The target was 8-oxo-dGTP diphosphatase from Salinivibrio, an enzyme that degrades an oxidized nucleotide before it can enter DNA. The site comprised several strands and their adjoining loops.

Target sequence: MKPSKQSSPIRVVAGVAMYDKQVLVAQRQPDAQFISWWEFPGGKVELGETDQQALKREWLEEFGVEIQVGAPIIETEFDYGDKVIVLCSFWCEIIDGTLALNQHQAVYWSDPHRLDAGTFSAADRPLIDALRHRLESLPTSESAGVTDAIVSGA

Starting nanobody: EVQLVESGGGVVQPGGSLRLSCAASGFNIDDSFMEWVRQAPGKGPEWVSSIFARINLILYADSVKGRFTISRDNSKNTLYLQMNSLRPEDTALYYCARGKGNYVIKGEINADYSSQGTLVTVSS

Here is the predicted structure of the unmutated complex.
């Protein structure tokens, strides 16, 4: 039995770190599904946390770094039927520590116009669109690498 | 002209330390992923470590984590690998490489230029 109930939405945060008009994305290590997703790193907001506290905690756990959380980018709601997710994304900046990959297998930075949205979860696609609208496409061919890898790995 | 010239290899006892250097010319090492790679006798190349200074990223292979430290000195355009607590299985030809593109995958070598290599021998 799967009752449709009015529960509080699950709040999830994501951080977008930018370098030279390119945004940092990371690919999670494969699990039993053999599927590796690209994402803007973050996670669930735990009881008693603000969005900013959750994002700082997630980046410390996942990458071993301290971040400064900046302005919100977009907030989107995604309904899975039995639960509702609210994804809140923020600009962020690494202010201390050396970025390591504790839960991810790869990191890439790219012009958002070169990202393959099909290799991200559906919940991340509105964020990609928002970034594309806020950032002009880079004119150089030297930044094409992730598009090639993502297309082959879909 | 891109050049990578490494040095610092040699023979060391187990538990010892060595520091490898890789001097780069023709590009700024802070603008690229830089890597250390090793090739043991009779084996294929093995990724050891990567650094991308502009985003403060440093990665290590599990086999060297906690023992090896990658670093760089931008004023000398030079990459380093400090190797501590060396083991016989660390015996290999070590070379530095410039990363290809703007991504790194743990465990995979992604390079468009590499040095010739310096031999490190850890004798028991």
């Amino acid at each position: 039995m799967k009752p449709s109930k009015q529960s509080s939405p699950i709040r999830v945060v994501a951080g977008v770190a930018m370098y030279d008009k390119q945004v940092l994305v990371a690919q999670r290590q494969p699990d039993a599904q053999f599927i590796s997703w690209w994402e803007f790193p973050g996670g669930k907001v735990e009881l008693g946390e603000t969005d900013q506290q959750a994002l700082k905690r997630e980046w410390l756990e996942e990458f071993g770094v301290e971040i400064q959380v900046g302005a919100p980018i977009i907030e989107t709601e995604f309904d899975y039927g039995d639960k509702v997710i609210v994804l809140c994304s923020f600009w962020c900046e690494i202010i201390d520590g050396t970025l390591a990959l504790n839960q991810h297998q790869a990191v890439y930075w790219s012009d958002p116009h070169r990202l393959d949205a099909g290799t991200f979860s559906a919940a991340d696609r509105p964020l990609i669109d928002a970034l594309r609208h806020r950032l002009e496409s880079l004119p150089t061919s030297e930044s094409a690498g992730v598009t090639d890898a993502i297309v082959s790995g879909a | 002209e891109v050049q990578l010239v490494e040095s610092g290899g040699g023979v060391v006892q187990p538990g010892g330390s060595l520091r490898l250097s890789c001097a780069a010319s023709g590009f700024n090492i802070d603008d690229s992923f830089m890597e250390w790679v090793r090739q043991a006798p009779g084996k294929g190349p093995e990724w050891v470590s990567s650094i991308f200074a502009r985003i403060n990223l440093i990665l290590y292979a599990d086999s060297v984590k906690g023992r090896f430290t990658i670093s760089r000195d931008n004023s000398k355009n030079t990459l380093y690998l400090q190797m501590n607590s060396l083991r016989p299985e660390d015996t290999a030809l070590y070379y530095c490489a410039r990363g290809k593109g703007n991504y790194v995958i743990k465990g995979e070598i992604n390079a468009d230029y590499s040095s010739q290599g310096t031999l490190v021998t850890v004798s028991s």

Numbering is sequential along each chain and follows no antibody scheme. The binder's CDR2 lay mainly along target loop residues Gly97 to Leu101, while binder residues 102 to 106 paired with the target strand from Gln105 to Trp109. All structures and outcomes described here were predicted by a model and remain unverified by experiment. Each step was compared with the baseline, the best design up to that point.

## Step 1: Position 106

The first variant had proline in place of Lys106, which had touched target Leu101 and hydrogen-bonded to the target backbone at Leu101 and Gln105. Predicted affinity decreased sharply. No reliable pose emerged, perhaps because proline, being rigid and lacking an amide hydrogen, disturbed strand pairing in this sequence context.

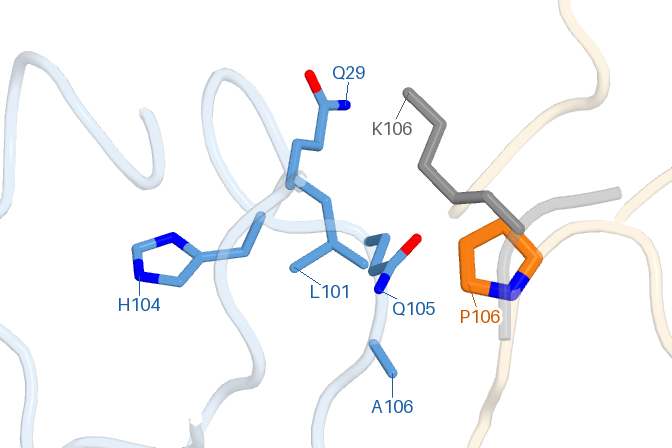
Proline (orange) in place of Lys106 (gray), with target residues including Leu101 and Gln105 (blue). The close-ups each come from a single predicted structure, whose polar contacts are dashed; the text counts only contacts that most of the models share.

## Step 2: Position 105

Valine was tried in place of Ile105, which rested on target Ala106. The replacement was predicted to be harmless, but was not kept. Valine made the same contact, suggesting that isoleucine's extra carbon contributed little.

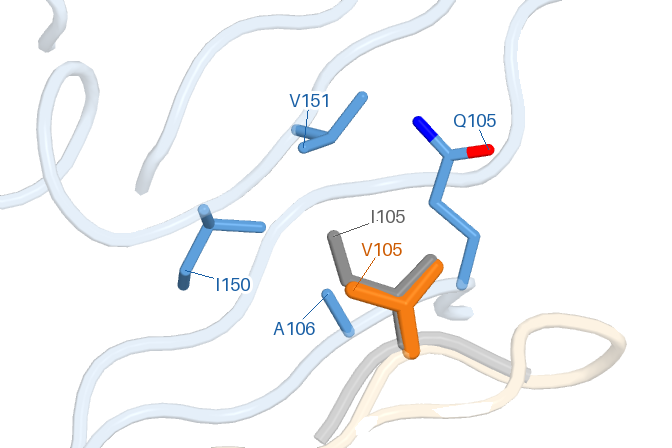
Valine in place of Ile105, with target Gln105 and Ala106.

## Step 3: Position 59

This step put aspartate in place of Leu59, which lay against target Ala100 and Leu101. The variant came out behind in the prediction. It could not be placed confidently, and a carboxylate probably suited this nonpolar patch poorly.

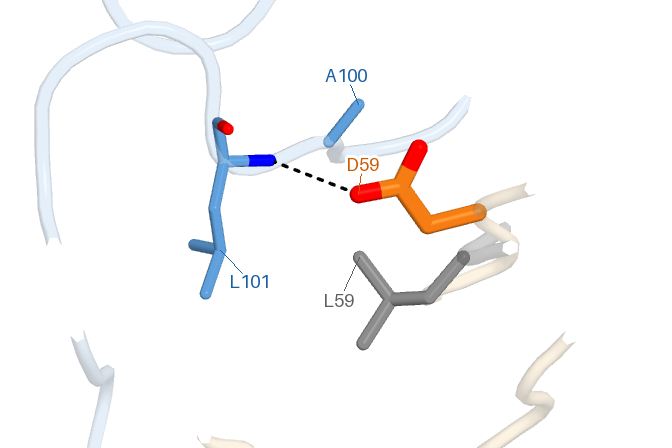
Aspartate in place of Leu59, with target Ala100 and Leu101.

## Step 4: Position 58

Alanine was introduced in place of Ile58, which touched target Thr98 and shared a backbone hydrogen bond with target Leu99. Predicted affinity increased, and this became the baseline. Alanine kept the bond but lost the Thr98 contact, so a small side chain may have let the backbones pair more comfortably.

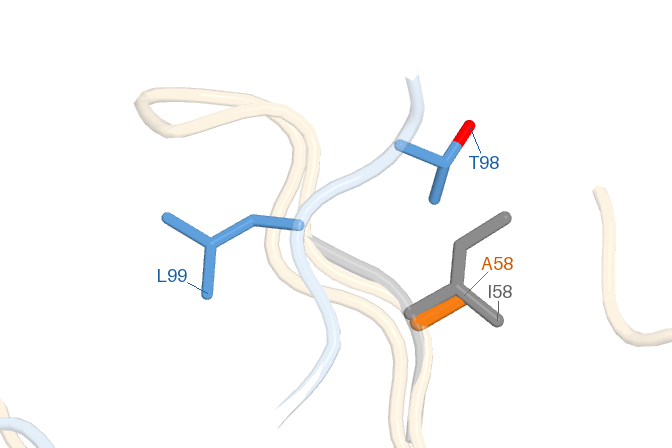
Alanine in place of Ile58, with target Thr98 and Leu99.

## Step 5: Positions 28, 105, 106 and 111

This variant combined threonine in place of Asn28, valine in place of Ile105, proline in place of Lys106 and serine in place of Ala111. Asn28 and Ala111 had no lasting target contacts, Ile105 touched target Ala106, and Lys106 engaged target Leu101 and Gln105. The combination came out ahead in the prediction, and all four replacements were carried forward.

In a shifted pose, Pro106 rested on target Leu101, Val105 only grazed the target, and Thr28 and Ser111 made no steady contact. Binder Phe33 and Val104 reached target Trp109, and binder Asn56 reached target Ile94. This new packing may explain why proline was now tolerated, although no single replacement could be credited.

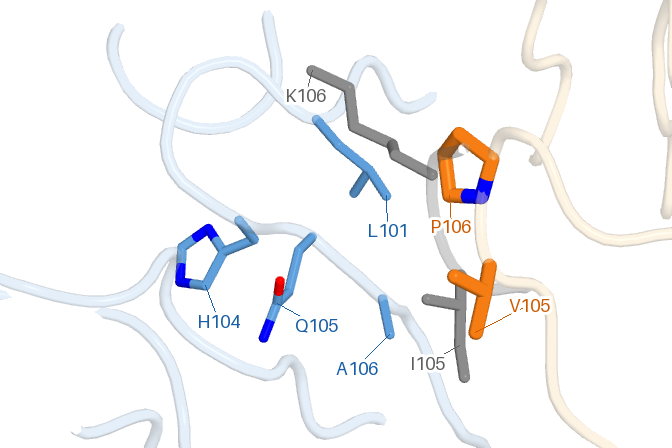
Proline in place of Lys106 and valine in place of Ile105, with target Leu101, Gln105 and Ala106.

## Step 6: Positions 54, 55, 103 and 105

Next came tyrosine in place of Arg54, valine in place of Ile55, leucine in place of Tyr103 and asparagine in place of Val105. Ile55 had contacted target Tyr19 and Trp109, and Tyr103 had met target Tyr108. Arg54 had only brushed target Tyr19, as Val105 had target Gln105 and Ala106. By the model, the variant was far less likely to bind. It had no dependable pose; reduced packing on the target's aromatic rings was a plausible cause, but the individual effects could not be separated.

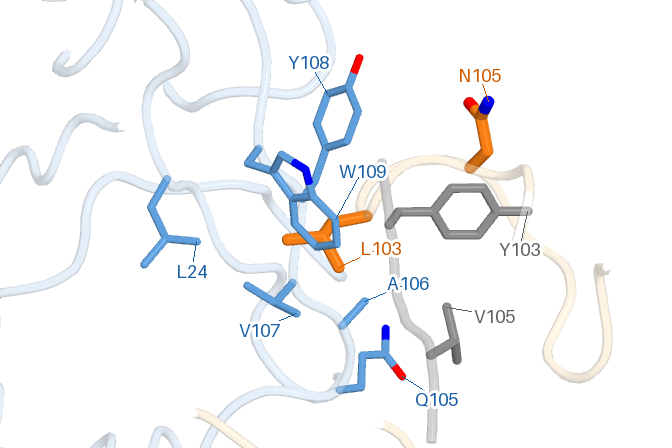
Leucine in place of Tyr103 and asparagine in place of Val105, laid onto the earlier pose, with target Ala106 and Tyr108.

## Step 7: Position 57

Phenylalanine was tested in place of Leu57, which nestled among target Leu99, Val107 and Trp109. The result was expected to be a much weaker binder. The ring met target Tyr19, Ile94 and Trp109, and the pose shifted. Despite new contacts elsewhere, binder Phe33 left target Trp109 and binder Asn56 lost its backbone bond to target Leu99, suggesting that the ring was too bulky for leucine's space.

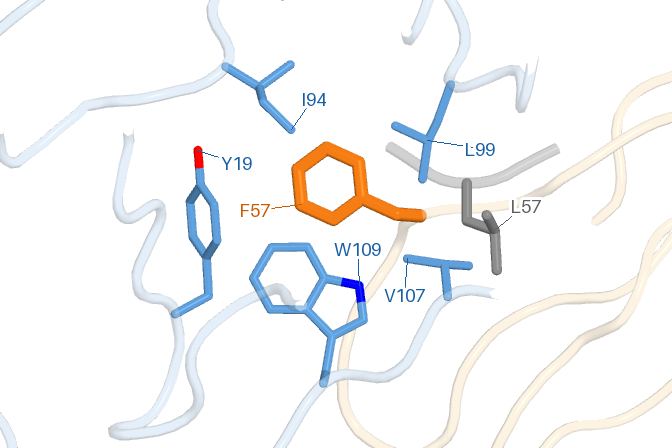
Phenylalanine in place of Leu57, with target Tyr19, Ile94, Leu99, Val107 and Trp109.

## Step 8: Position 106

This step put leucine in place of Pro106, which touched target Leu101. The replacement was predicted to be helpful and entered the baseline. Leucine lay against target Leu101 and Gln105 and formed a backbone hydrogen bond with the latter. Binder Ala58 regained its bond to target Leu99, while binder Asn56 left target Ile94. Leucine probably combined nonpolar packing with a backbone able to pair.

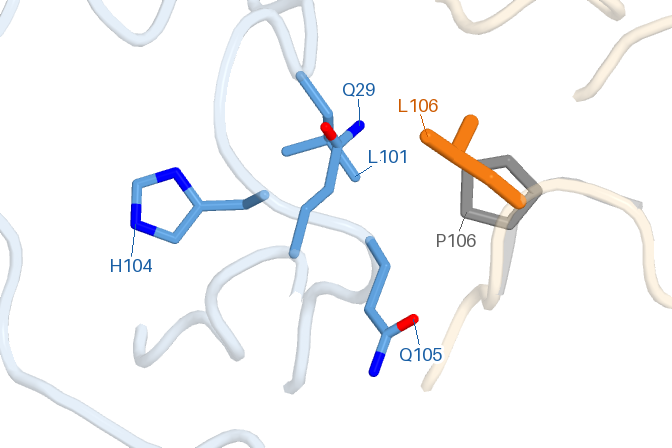
Leucine in place of Pro106, with the old binder laid onto the new pose beside target Leu101 and Gln105.

## Step 9: Position 105

Glutamate was tried in place of Val105, which now sat against target Ala106. Predicted affinity decreased. Glutamate kept that contact, but the pose shifted: binder Arg54 gained a hydrogen bond to target Tyr19, while binder Phe33 and Phe52 left target Trp109. As isoleucine and valine had performed alike, the position seemed to prefer a nonpolar, beta-branched residue, a type well suited to strands.

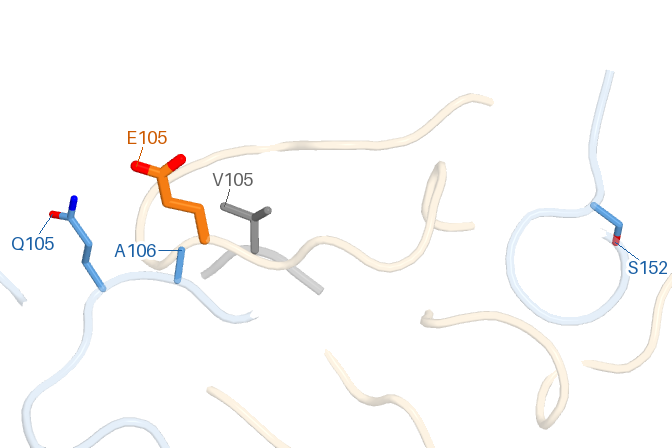
Glutamate in place of Val105, with target Gln105 and Ala106.

## Step 10: Position 56

Aspartate was introduced in place of Asn56, which hydrogen-bonded to the target backbone at Gly97 and Leu99. This variant fell far behind in the prediction. Only the backbone-to-backbone bond with Leu99 survived. The likely reason was that asparagine's side-chain amide can donate a hydrogen bond to a carbonyl, whereas the similarly shaped carboxylate cannot.

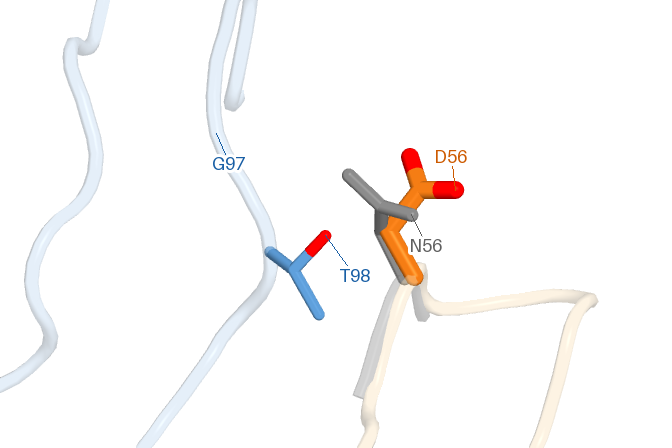
Aspartate in place of Asn56, with target Gly97 and Thr98.

## Step 11: Position 106

The next variant had glutamine in place of Leu106, which contacted target Leu101 and Gln105. It was less likely to bind, by the model. Glutamine retained the Leu101 contact and the backbone bond but no longer packed against Gln105, and binder Leu57 left target Val107. A polar side chain apparently covered this surface less well.

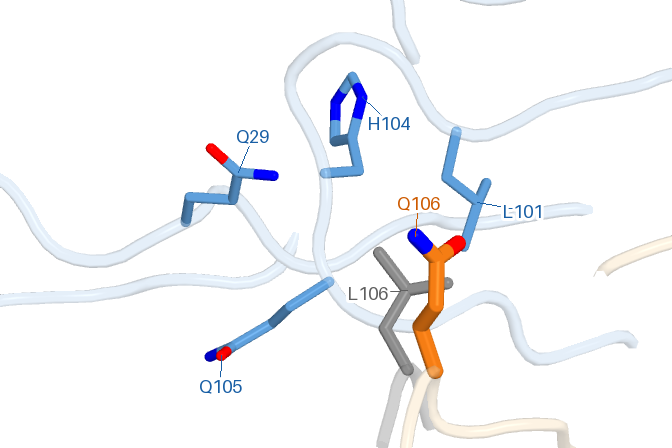
Glutamine in place of Leu106, with target Leu101 and Gln105.

## Step 12: Position 54

Serine was tested in place of Arg54, which by now formed a salt bridge with target Asp20. The replacement was predicted to be very harmful. Serine touched and hydrogen-bonded to target Tyr19, but this probably could not offset the lost charge pair. Binder Phe33 and Leu57 also parted from target Trp109 and Val107, respectively.

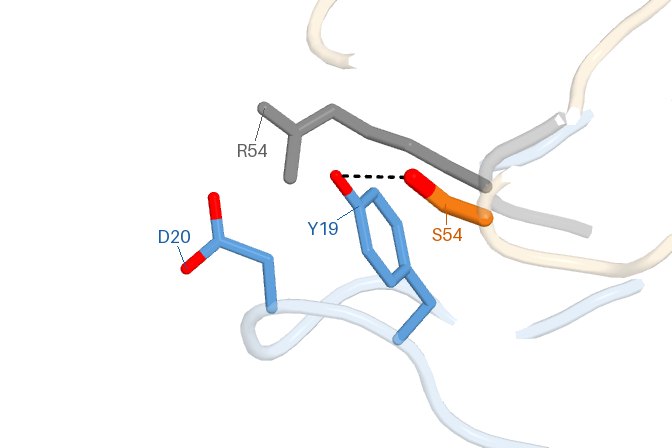
Serine in place of Arg54, with target Tyr19 and Asp20.

## Step 13: Positions 33, 56, 101 and 104

This step combined methionine in place of Phe33, serine in place of Asn56, methionine in place of Gly101 and lysine in place of Val104. Phe33, Val104 and, marginally, Gly101 had touched target Trp109. Asn56 had bonded to target Gly97 and Leu99, and Val104 to target Val107. Predicted affinity dropped steeply.

The pose shifted, leaving Met33 and Ser56 without steady contacts. Met101 reached target Tyr108, and Lys104 kept only its backbone bond. Losses around target Trp109 and along the target loop may both have mattered, but no replacement was isolated.

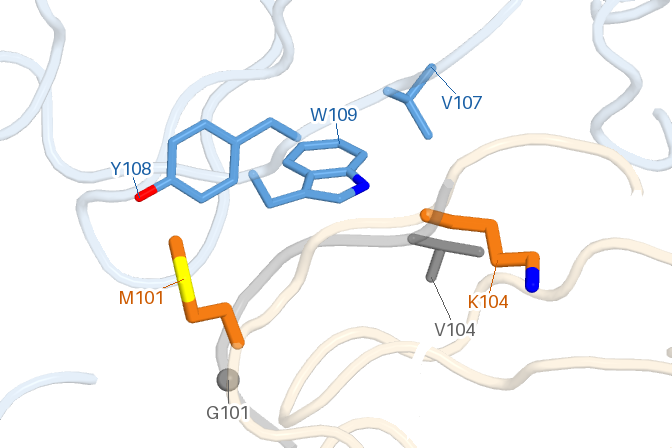
Lysine in place of Val104 and methionine in place of Gly101, with target Val107, Tyr108 and Trp109.

## Step 14: Position 57

Arginine was tried in place of Leu57, which lay against target Leu99 and Val107. By the model, binding became far less likely. The binder adopted a different pose, with arginine forming a salt bridge to target Glu75 near the like charge of target Arg11. The original hydrophobic patch presumably could not accommodate a long, charged side chain.

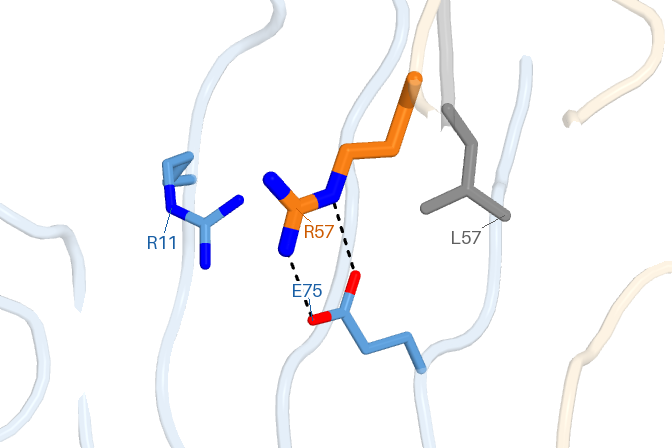
Arginine in place of Leu57, with the old binder laid onto the new pose beside target Arg11 and Glu75.

## Step 15: Position 106

This step put lysine in place of Leu106, which covered target Leu101 and Gln105. The variant was expected to be a much weaker binder. Lysine hydrogen-bonded to both residues' backbones but packed only against Leu101, and binder Phe33 and Val104 lost target Trp109. The extra hydrogen bond seemed to be worth less than the lost packing.

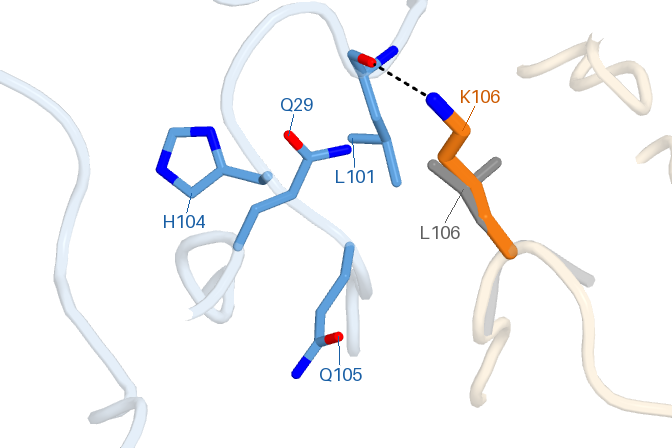
Lysine in place of Leu106, with target Leu101 and Gln105.

## Step 16: Position 104

Tryptophan was introduced in place of Val104, which paired with the backbone of target Val107 and touched target Trp109. A large decrease in predicted affinity followed. The model found no convincing pose, possibly because the large indole crowded the paired strands.

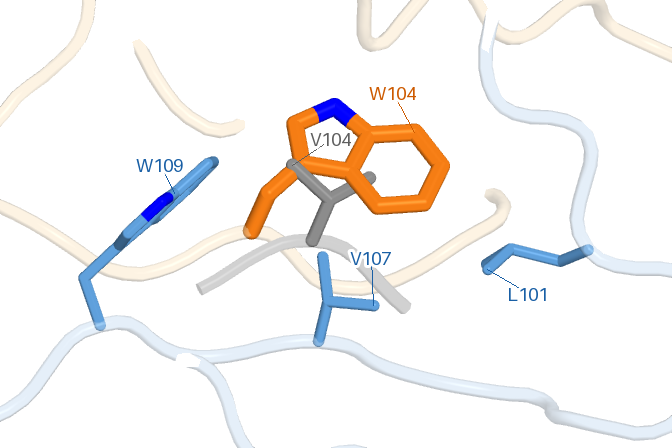
Tryptophan in place of Val104, with target Leu101, Val107 and Trp109.

## Step 17: Position 55

Phenylalanine was tested in place of Ile55, which contacted target Tyr19 and Trp109. It came out far behind in the prediction. The ring kept both contacts, and binder Asn102 gained a hydrogen bond to target Gln22. However, binder Phe33 and Phe52 lost target Trp109 and binder Leu57 lost target Val107, suggesting that the added bulk displaced its neighbors.

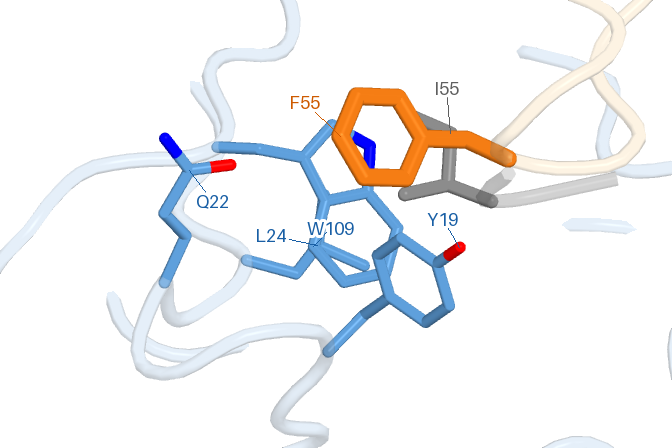
Phenylalanine in place of Ile55, with target Tyr19, Gln22 and Trp109.

## The resulting design and the target's preferences

The best design came from step 8 and was expected to be a much stronger binder than the start, although its modelled interface was only moderately confident. It carried Thr28, Ala58, Val105, Leu106 and Ser111.

Final sequence: EVQLVESGGGVVQPGGSLRLSCAASGFTIDDSFMEWVRQAPGKGPEWVSSIFARINLALYADSVKGRFTISRDNSKNTLYLQMNSLRPEDTALYYCARGKGNYVVLGEINSDYSSQGTLVTVSS

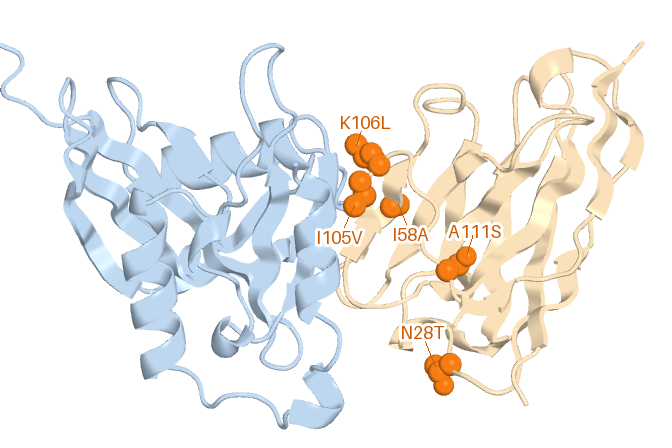
The final complex, with the target pale blue, the binder pale orange and side chains that differ from the start as orange spheres.

The predictions favored backbone pairing along two stretches: binder positions 56 and 58 with target Leu99, and binder positions 102, 104 and 106 with the target strand. Around these bonds they favored modestly sized nonpolar binder residues, namely Ile55, Leu57, Leu59, Val104 and Leu106, with small alanine at 58 and valine or isoleucine at 105. Target Trp109 was a focus of packing, and variants that lost its contact with binder Phe33 consistently fell behind.

The preferred polar binder residues were Arg54, opposite target Asp20, and Asn56, a likely hydrogen-bond donor to target Gly97. The predictions disfavored aromatic bulk at binder positions 55, 57 and 104, the charged residues tried at 56, 57, 59 and 105, and lysine, glutamine or proline instead of leucine at 106.